The target is an EthD family reductase.

Target sequence: MIRLQIFFAVDDDDRDAFEQMYHTVYVPALQRQQGYLGCSLLRRYPADVLDEFGGTPVPYTYQLELDFDTEENRRRWAASDDHEHAWTQASALATSVQSCGYDVVAAEPSVAPHAGPESRT

Starting minibinder sequence: GVRELLARYRERFGDPERFQRAQQIFVQALRKRDRRIPEDLGPEEVEELFEENEEELENSLQAALLA

In silico complex, binder last:
């Protein structure tokens, strides 16, 4: 099982459009793929909230995480028309992107995102 | 250099039209950050832009192939 992390710098004015694109374009495209196991979208805390908690600033405002069962299925996704359509819309809303791939060596059950992330205090 | 980087990613993309669109997406991303970059760049200006931003270009191309 593999996990990809894609980091996007998205201007504040594009935040709502980027999150809408994730829900309406990226998620449906992934759900059609063989070997798709799940995804999540993380929004970085605003800079003033990070300063309050002493968090280290990073140059990205969003992190997309997605899981595939095998590298073969990930490569099939990355080469697909579905991917090109979704990636084109996601990257058009960003000013920069980075990525990293991981072997998932251990994982535990997690809380569903619509239960809401807790604030750090 | 940029020429070697582009040759490597052209091979990895396979499809010339996909590779060209990925390069155009990168130029668009740079224009969102720097409004002085014009929309109609010639090949030499695009190459200079890529040389000035080689690390970010590679990051963008790699992400397009991964995710």
């Amino acid at each position: 099982m593999i996990r990809l992390q894609i980091f996007f710098a998205v201007d504040d004015d594009d935040r709502d459009a980027f999150e809408q694109m994730y829900h309406t374009v990226y998620v449906p495209a992934l759900q059609r793929q063989q070997g798709y196991l799940g995804c999540s979208l993380l929004r970085r805390y605003p800079a003033d909230v990070l300063d309050e908690f002493g968090g280290t600033p990073v140059p990205y405002t969003y992190q997309l995480e997605l899981d595939f069962d095998t590298e073969e299925n990930r490569r099939r996704w990355a080469a697909s028309d579905d991917h090109e359509h979704a990636w084109t819309q996601a990257s058009a809303l960003a000013t920069s992107v980075q990525s990293c791939g991981y072997d998932v060596v251990a994982a535990e059950p997690s809380v569903a995102p619509h239960a809401g992330p807790e604030s750090r205090t | 250099g940029v020429r070697e980087l582009l040759a490597r990613y052209r091979e990895r993309f396979g499809d010339p039209e996909r590779f060209q669109r990925a390069q155009q997406i990168f130029v668009q991303a740079l224009r969102k950050r720097d409004r002085r970059i014009p929309e109609d760049l010639g090949p030499e200006e695009v190459e200079e832009l890529f040389e000035e931003n080689e690390e970010e270009l590679e990051n963008s191309l790699q992400a397009a192939l991964l995710a």

All structures here are modelled, so every effect on binding is a prediction rather than a measurement.

## Round 1: position 46

Changing binder valine 46 to threonine is predicted to leave binding essentially unchanged. Neither side chain makes a lasting target contact from this part of helix 3, so the added hydroxyl has no apparent partner there. The starting design remains the running best.

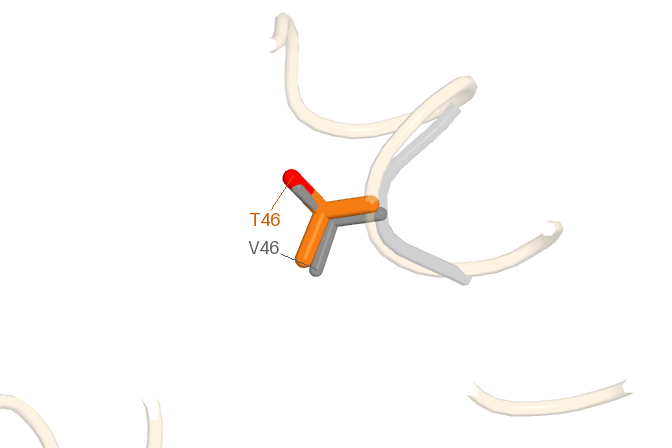
Valine 46 to threonine, with the old side chain gray and the new one orange; target residues, blue in these close-ups, are too distant to appear here. The close-ups each come from a single predicted structure, whose polar contacts are dashed; a bond that most other predictions lack is treated as absent in the text.

## Round 2: position 29

Alanine 29 to threonine, in the binder's helix 2, is predicted to stabilize the complex. Both residues rest against target Thr95, and the larger, branched threonine may fit that surface more closely. At the binder's C terminus, Ala67 also gains contact with target Leu4 and Leu66 while losing a backbone hydrogen bond to target Trp77. Thr29 is carried forward.

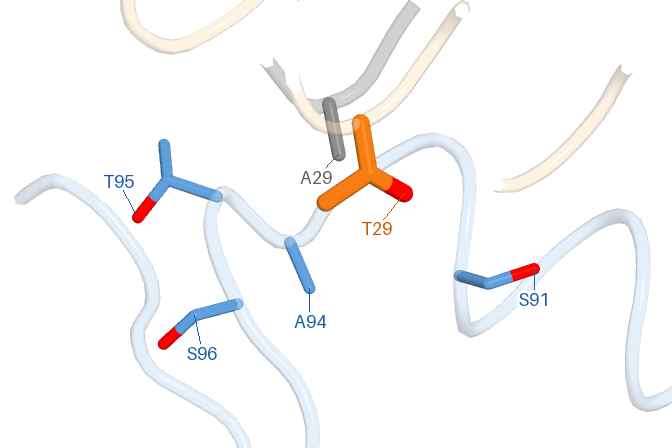
Alanine 29 to threonine, beside target Ser91, Ala94, Thr95 and Ser96.

## Round 3: position 32

With lysine 32 to arginine in helix 2, the design is predicted to bind worse. Arginine keeps the salt bridge to target Asp14 and the contact with Leu93, but exchanges contact with Thr95 for a hydrogen bond to the Ala92 backbone. Binder Ala67 regains its bond to target Trp77 and loses touch with target Leu66. These mixed changes do not clearly explain the decline, and the replacement is dropped.

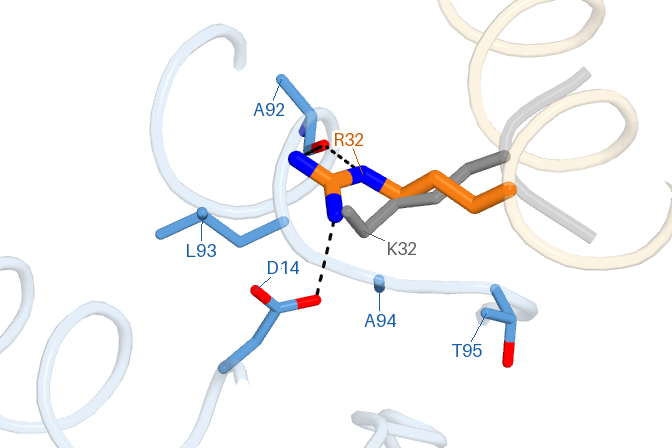
Lysine 32 to arginine, with target Asp14 and Ala92 through Thr95.

## Round 4: positions 60 and 63

Serine 60 to lysine and alanine 63 to valine, both in helix 3, are together predicted to destabilize the complex greatly. Ser60 only grazes target Trp87 and Val97, whereas lysine lies against Ser91 and Val97 and hydrogen bonds to the Ser91 and Ala94 backbones. Valine keeps alanine's contact with target Trp87 and also reaches Ile6, Val97, Gln98 and Ser99.

Meanwhile, binder Thr29 and Lys32 lose contact with target Thr95, and Lys32 also leaves target Leu93. The added bulk may displace helix 2, or the lysine's charge may be costly to bury, but neither replacement is tested alone. Neither is kept.

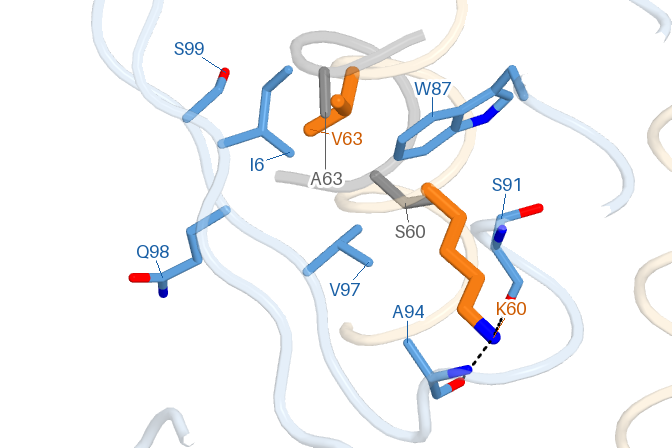
Serine 60 to lysine and alanine 63 to valine, among target Ile6, Trp87, Ser91, Ala94 and Val97 through Ser99.

## Round 5: positions 32 and 60

Pairing lysine 32 to histidine with serine 60 to valine gives a design that is predicted to bind far worse. Histidine, shorter and mostly uncharged, only brushes target Asp14 and Ala92, giving up the salt bridge and the contacts with Leu93 and Thr95. Valine, like serine, hardly reaches target Trp87 and Val97, and binder Asn59 loses contact with target Gln98. The missing salt bridge is a plausible cause, though the two effects cannot be separated. The running best stands.

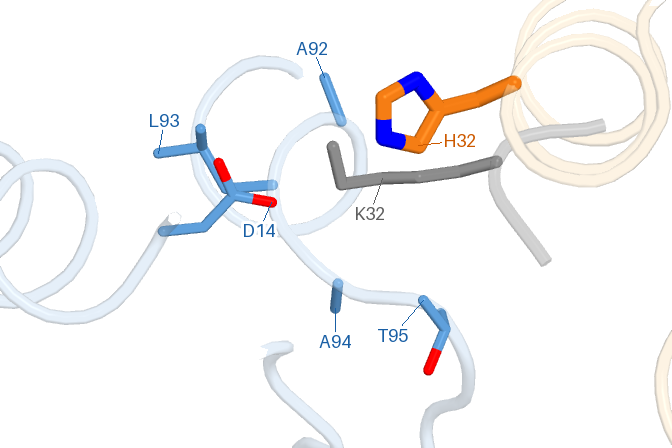
Lysine 32 to histidine, with target Asp14 and Ala92 through Thr95.

## Round 6: position 67

Alanine 67 to asparagine, at the binder's last residue, is predicted to destabilize the complex severely. Alanine nestles against target Leu4, Ile6 and Leu66, with backbone hydrogen bonds to Tyr26 and His83. Asparagine adds hydrogen bonds to target Trp77 and Ser99 and touches Trp87, but leaves target Leu66.

Its neighbours also lose ground: binder Leu65 gives up its backbone bond to target Arg74, and binder Leu66 its packing against target Leu4 and Arg74. A larger, polar residue probably fits this hydrophobic pocket poorly and shifts the tail. Ala67 stays.

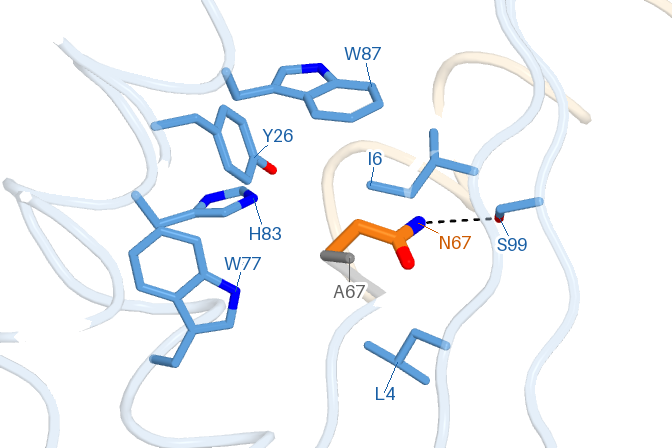
Alanine 67 to asparagine, surrounded by target Leu4, Ile6, Tyr26, Trp77, His83, Trp87 and Ser99.

## Round 7: position 33

Arginine 33 to lysine makes no appreciable difference to predicted binding. Either helix 2 residue leans on target Thr95, which suggests that this contact does not need arginine's guanidinium group. The running best keeps Arg33.

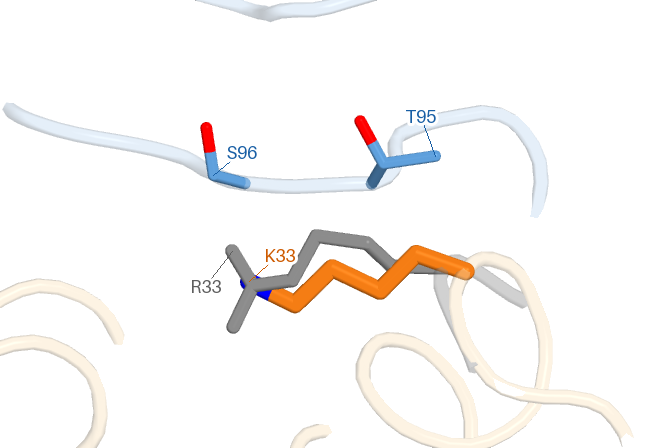
Arginine 33 to lysine, next to target Thr95 and Ser96.

## Round 8: positions 32 and 60

Lysine 32 to arginine combined with serine 60 to phenylalanine is predicted to stabilize the complex. Arginine makes the same contacts as in round 3. Phenylalanine settles against target Trp87, Ser91 and Val97, a surface that serine scarcely reaches. Binder Ile25 also gains contact with target Ser91, and binder Thr29 with target Ala94.

Since arginine alone is unfavorable on the same background, the gain points to Phe60. Its broad, uncharged ring likely fills the space beside the target's tryptophan and valine. Both replacements enter the running best.

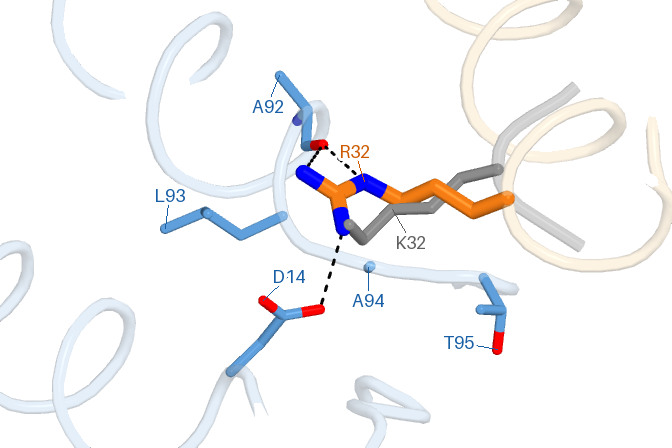
Lysine 32 to arginine, near target Asp14, Ala92, Leu93, Ala94 and Thr95.

## Round 9: position 33

On the updated running best, arginine 33 to lysine is predicted to be neutral. Lysine keeps the contact with target Thr95 and adds a hydrogen bond to its backbone, while binder Arg18 loses packing against target Glu84. These shifts seem minor or offsetting, and Arg33 is retained.

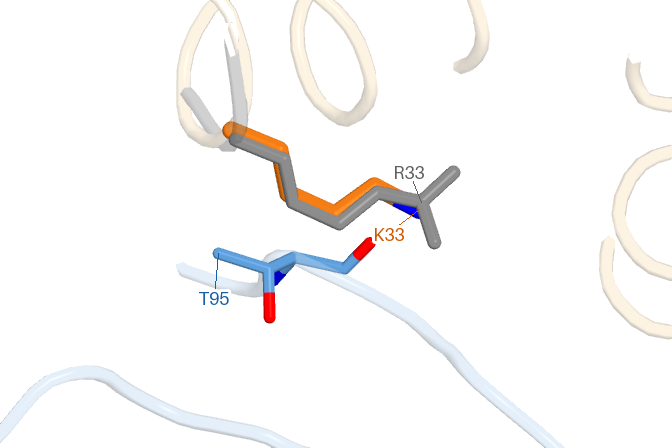
Arginine 33 to lysine, beside target Thr95.

## Round 10: position 25

The design carrying isoleucine 25 to glutamine, in helix 2, is predicted to bind better. Isoleucine lies against target Thr88, Ser91 and Ala92, whereas glutamine hydrogen bonds to Trp87 and Thr88. This face of the target helix offers polar groups, which an amide probably suits better than a hydrocarbon does. The gain comes despite lost packing between binder Arg18 and target Glu84, and between binder Leu66 and target Ser99. Gln25 is carried forward.

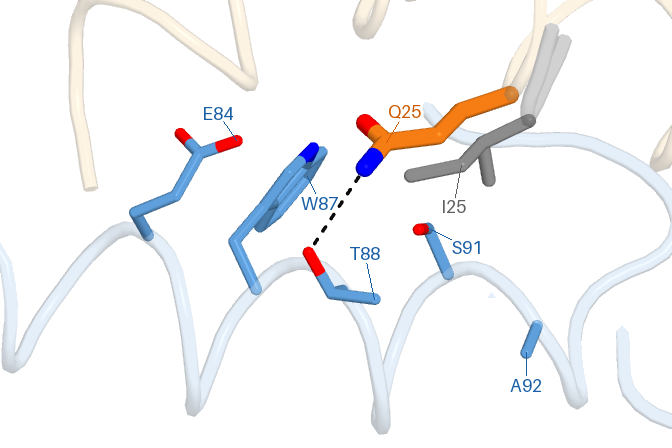
Isoleucine 25 to glutamine, facing target Glu84, Trp87, Thr88, Ser91 and Ala92.

## Round 11: positions 8 and 41

Arginine 8 to tyrosine in helix 1, together with leucine 41 to proline in a loop, leaves predicted stability about level. Neither position engages the target steadily before or after. Binder Gln25 loses its hydrogen bond to target Trp87, hinting that this particular bond is dispensable. The pair is not adopted.

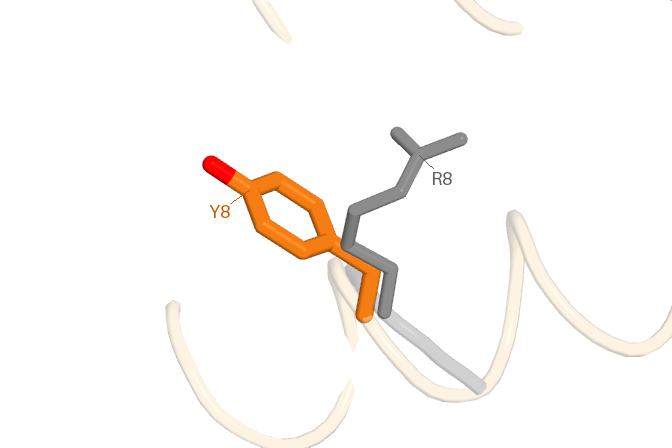
Arginine 8 to tyrosine, with no target residue near enough to draw.

## Round 12: position 67

Alanine 67 to glutamine is predicted to destabilize the complex. Glutamine still touches target Leu4 and Ile6 and keeps the backbone bond to His83, but loses target Leu66 and the bond to Tyr26. Binder Leu65 and Leu66 lose the same contacts with target Arg74 and Leu4 as in round 6. Again the pocket seems too tight or too nonpolar for an amide side chain, and alanine is kept.

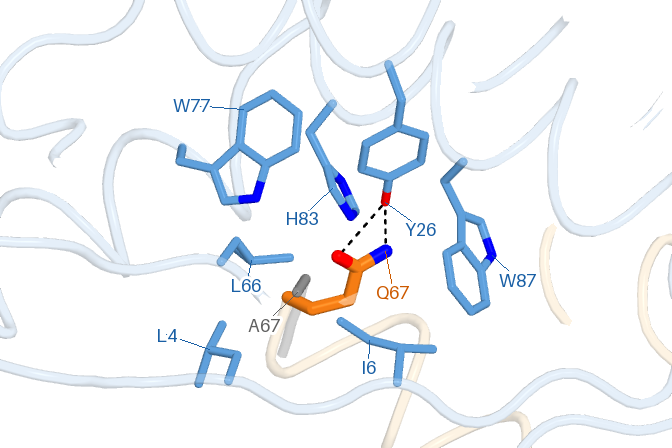
Alanine 67 to glutamine, among target Leu4, Ile6, Tyr26, Leu66, Trp77, His83 and Trp87.

## Round 13: position 33

With Gln25 now in the binder, arginine 33 to lysine is predicted to neither stabilize nor destabilize the complex. Here arginine has the hydrogen bond to the target Thr95 backbone, and lysine retains only the packing. That bond appears to matter little, since neither gaining it in round 9 nor losing it here moves the outcome. The running best is unchanged.

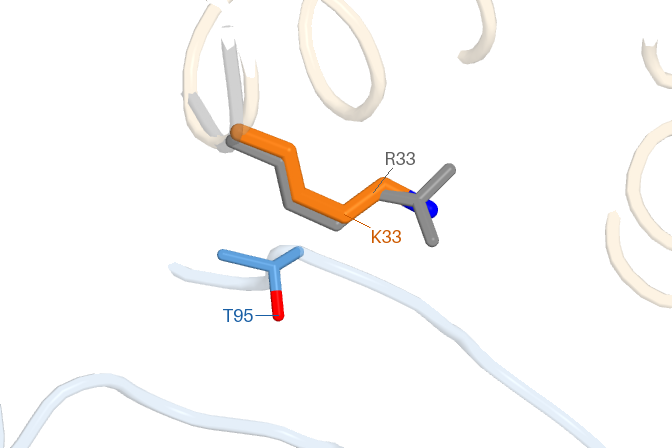
Arginine 33 to lysine, shown with target Thr95.

## Round 14: position 8

Arginine 8 to tyrosine alone yields a design that is predicted to bind about as well. Neither residue has a steady target partner. Elsewhere, binder Arg18 and Leu66 regain packing against target Glu84 and Ser99 respectively, while binder Gln25 loses its bond to target Trp87. Arg8 stays.

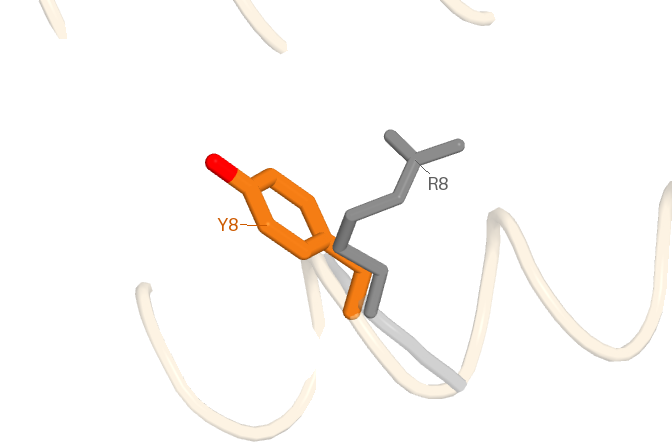
Arginine 8 to tyrosine, with the target too far away to be shown.

## Round 15: position 41

Leucine 41 to proline alone has little predicted effect. This loop position holds no lasting contact with the target, and it appears to tolerate proline's restricted backbone without disturbing the interface. Leu41 remains in the running best.

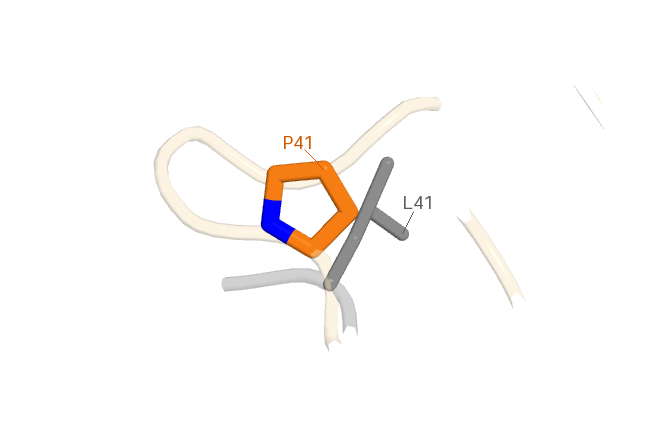
Leucine 41 to proline, with no target residue in range.

## Round 16: positions 65 and 67

With leucine 65 to isoleucine and alanine 67 to proline, the design is predicted to bind much worse. In the running best, these residues make backbone hydrogen bonds to target Arg74, Tyr26 and His83. The variant cannot be placed reliably, so its contacts are unknown. Proline's ring or isoleucine's branching near the backbone could distort the tail, but this is conjecture and neither can be singled out. Both are discarded.

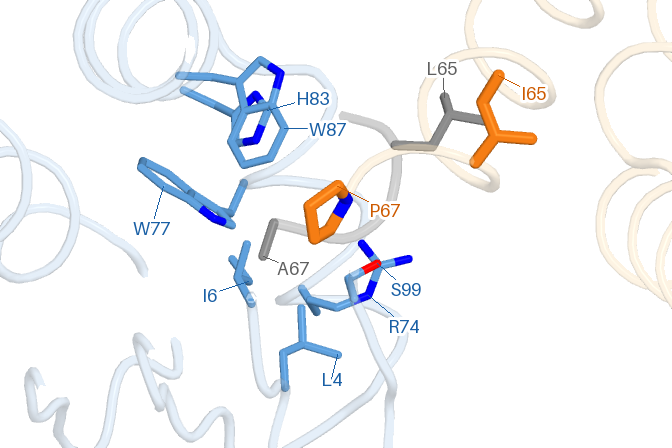
Leucine 65 to isoleucine and alanine 67 to proline, with target Leu4, Ile6, Arg74, Trp77, His83, Trp87 and Ser99.

## Round 17: position 58

Glutamate 58 to alanine, in helix 3, leaves predicted binding much the same. Neither residue contacts the target consistently, so the charge seems unimportant to the interface. Binder Arg18 gains packing against target Glu84, and binder Gln25 loses its bond to target Trp87. The replacement is not kept.

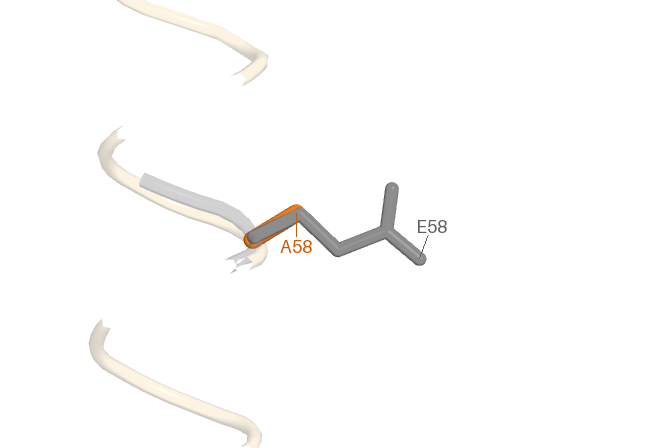
Glutamate 58 to alanine, with no target residue close enough to appear.

## The overall best design

The best design is the one from round 10: GVRELLARYRERFGDPERFQRAQQQFVQTLRRRDRRIPEDLGPEEVEELFEENEEELENFLQAALLA

It carries isoleucine 25 to glutamine, alanine 29 to threonine, lysine 32 to arginine and serine 60 to phenylalanine. It is predicted to bind far better than the starting design, and its interface is modelled with confidence.

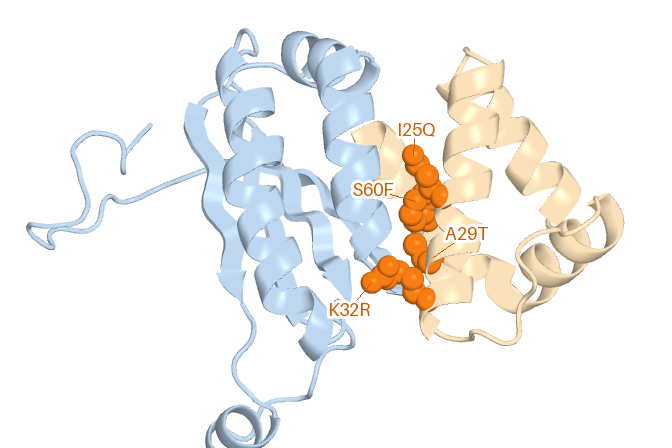
The whole final complex, with the target pale blue, the binder pale orange and the side chains that differ from the start as orange spheres.

## What the predictions favor

Along binder helix 2, the predictions favor polar and positive side chains. Arg18 and Arg21 pair with target Glu84, although neither is varied here. Glutamine is preferred to isoleucine at 25, opposite target Thr88, and threonine to alanine at 29, against target Ala94 and Thr95. Position 32 appears to need a long cation that reaches target Asp14, with no evidence that arginine improves on lysine. Either of those serves at 33.

On helix 3, the favored residue at 60 is phenylalanine, covering target Trp87, Ser91 and Val97, while binder Ala63 and Ala64 sit against the same tryptophan. The tail does best as Leu65, Leu66 and Ala67, with backbone bonds to target Arg74, Tyr26 and His83 and a small, nonpolar final side chain among target Leu4, Ile6 and Leu66.

The predictions disfavor amide side chains at 67, along with the pairs Lys60 with Val63, His32 with Val60, and Ile65 with Pro67. Extra local contacts are no assurance of a gain when neighbouring residues lose theirs, and the replacements away from the interface, at 8, 41, 46 and 58, bring no predicted benefit.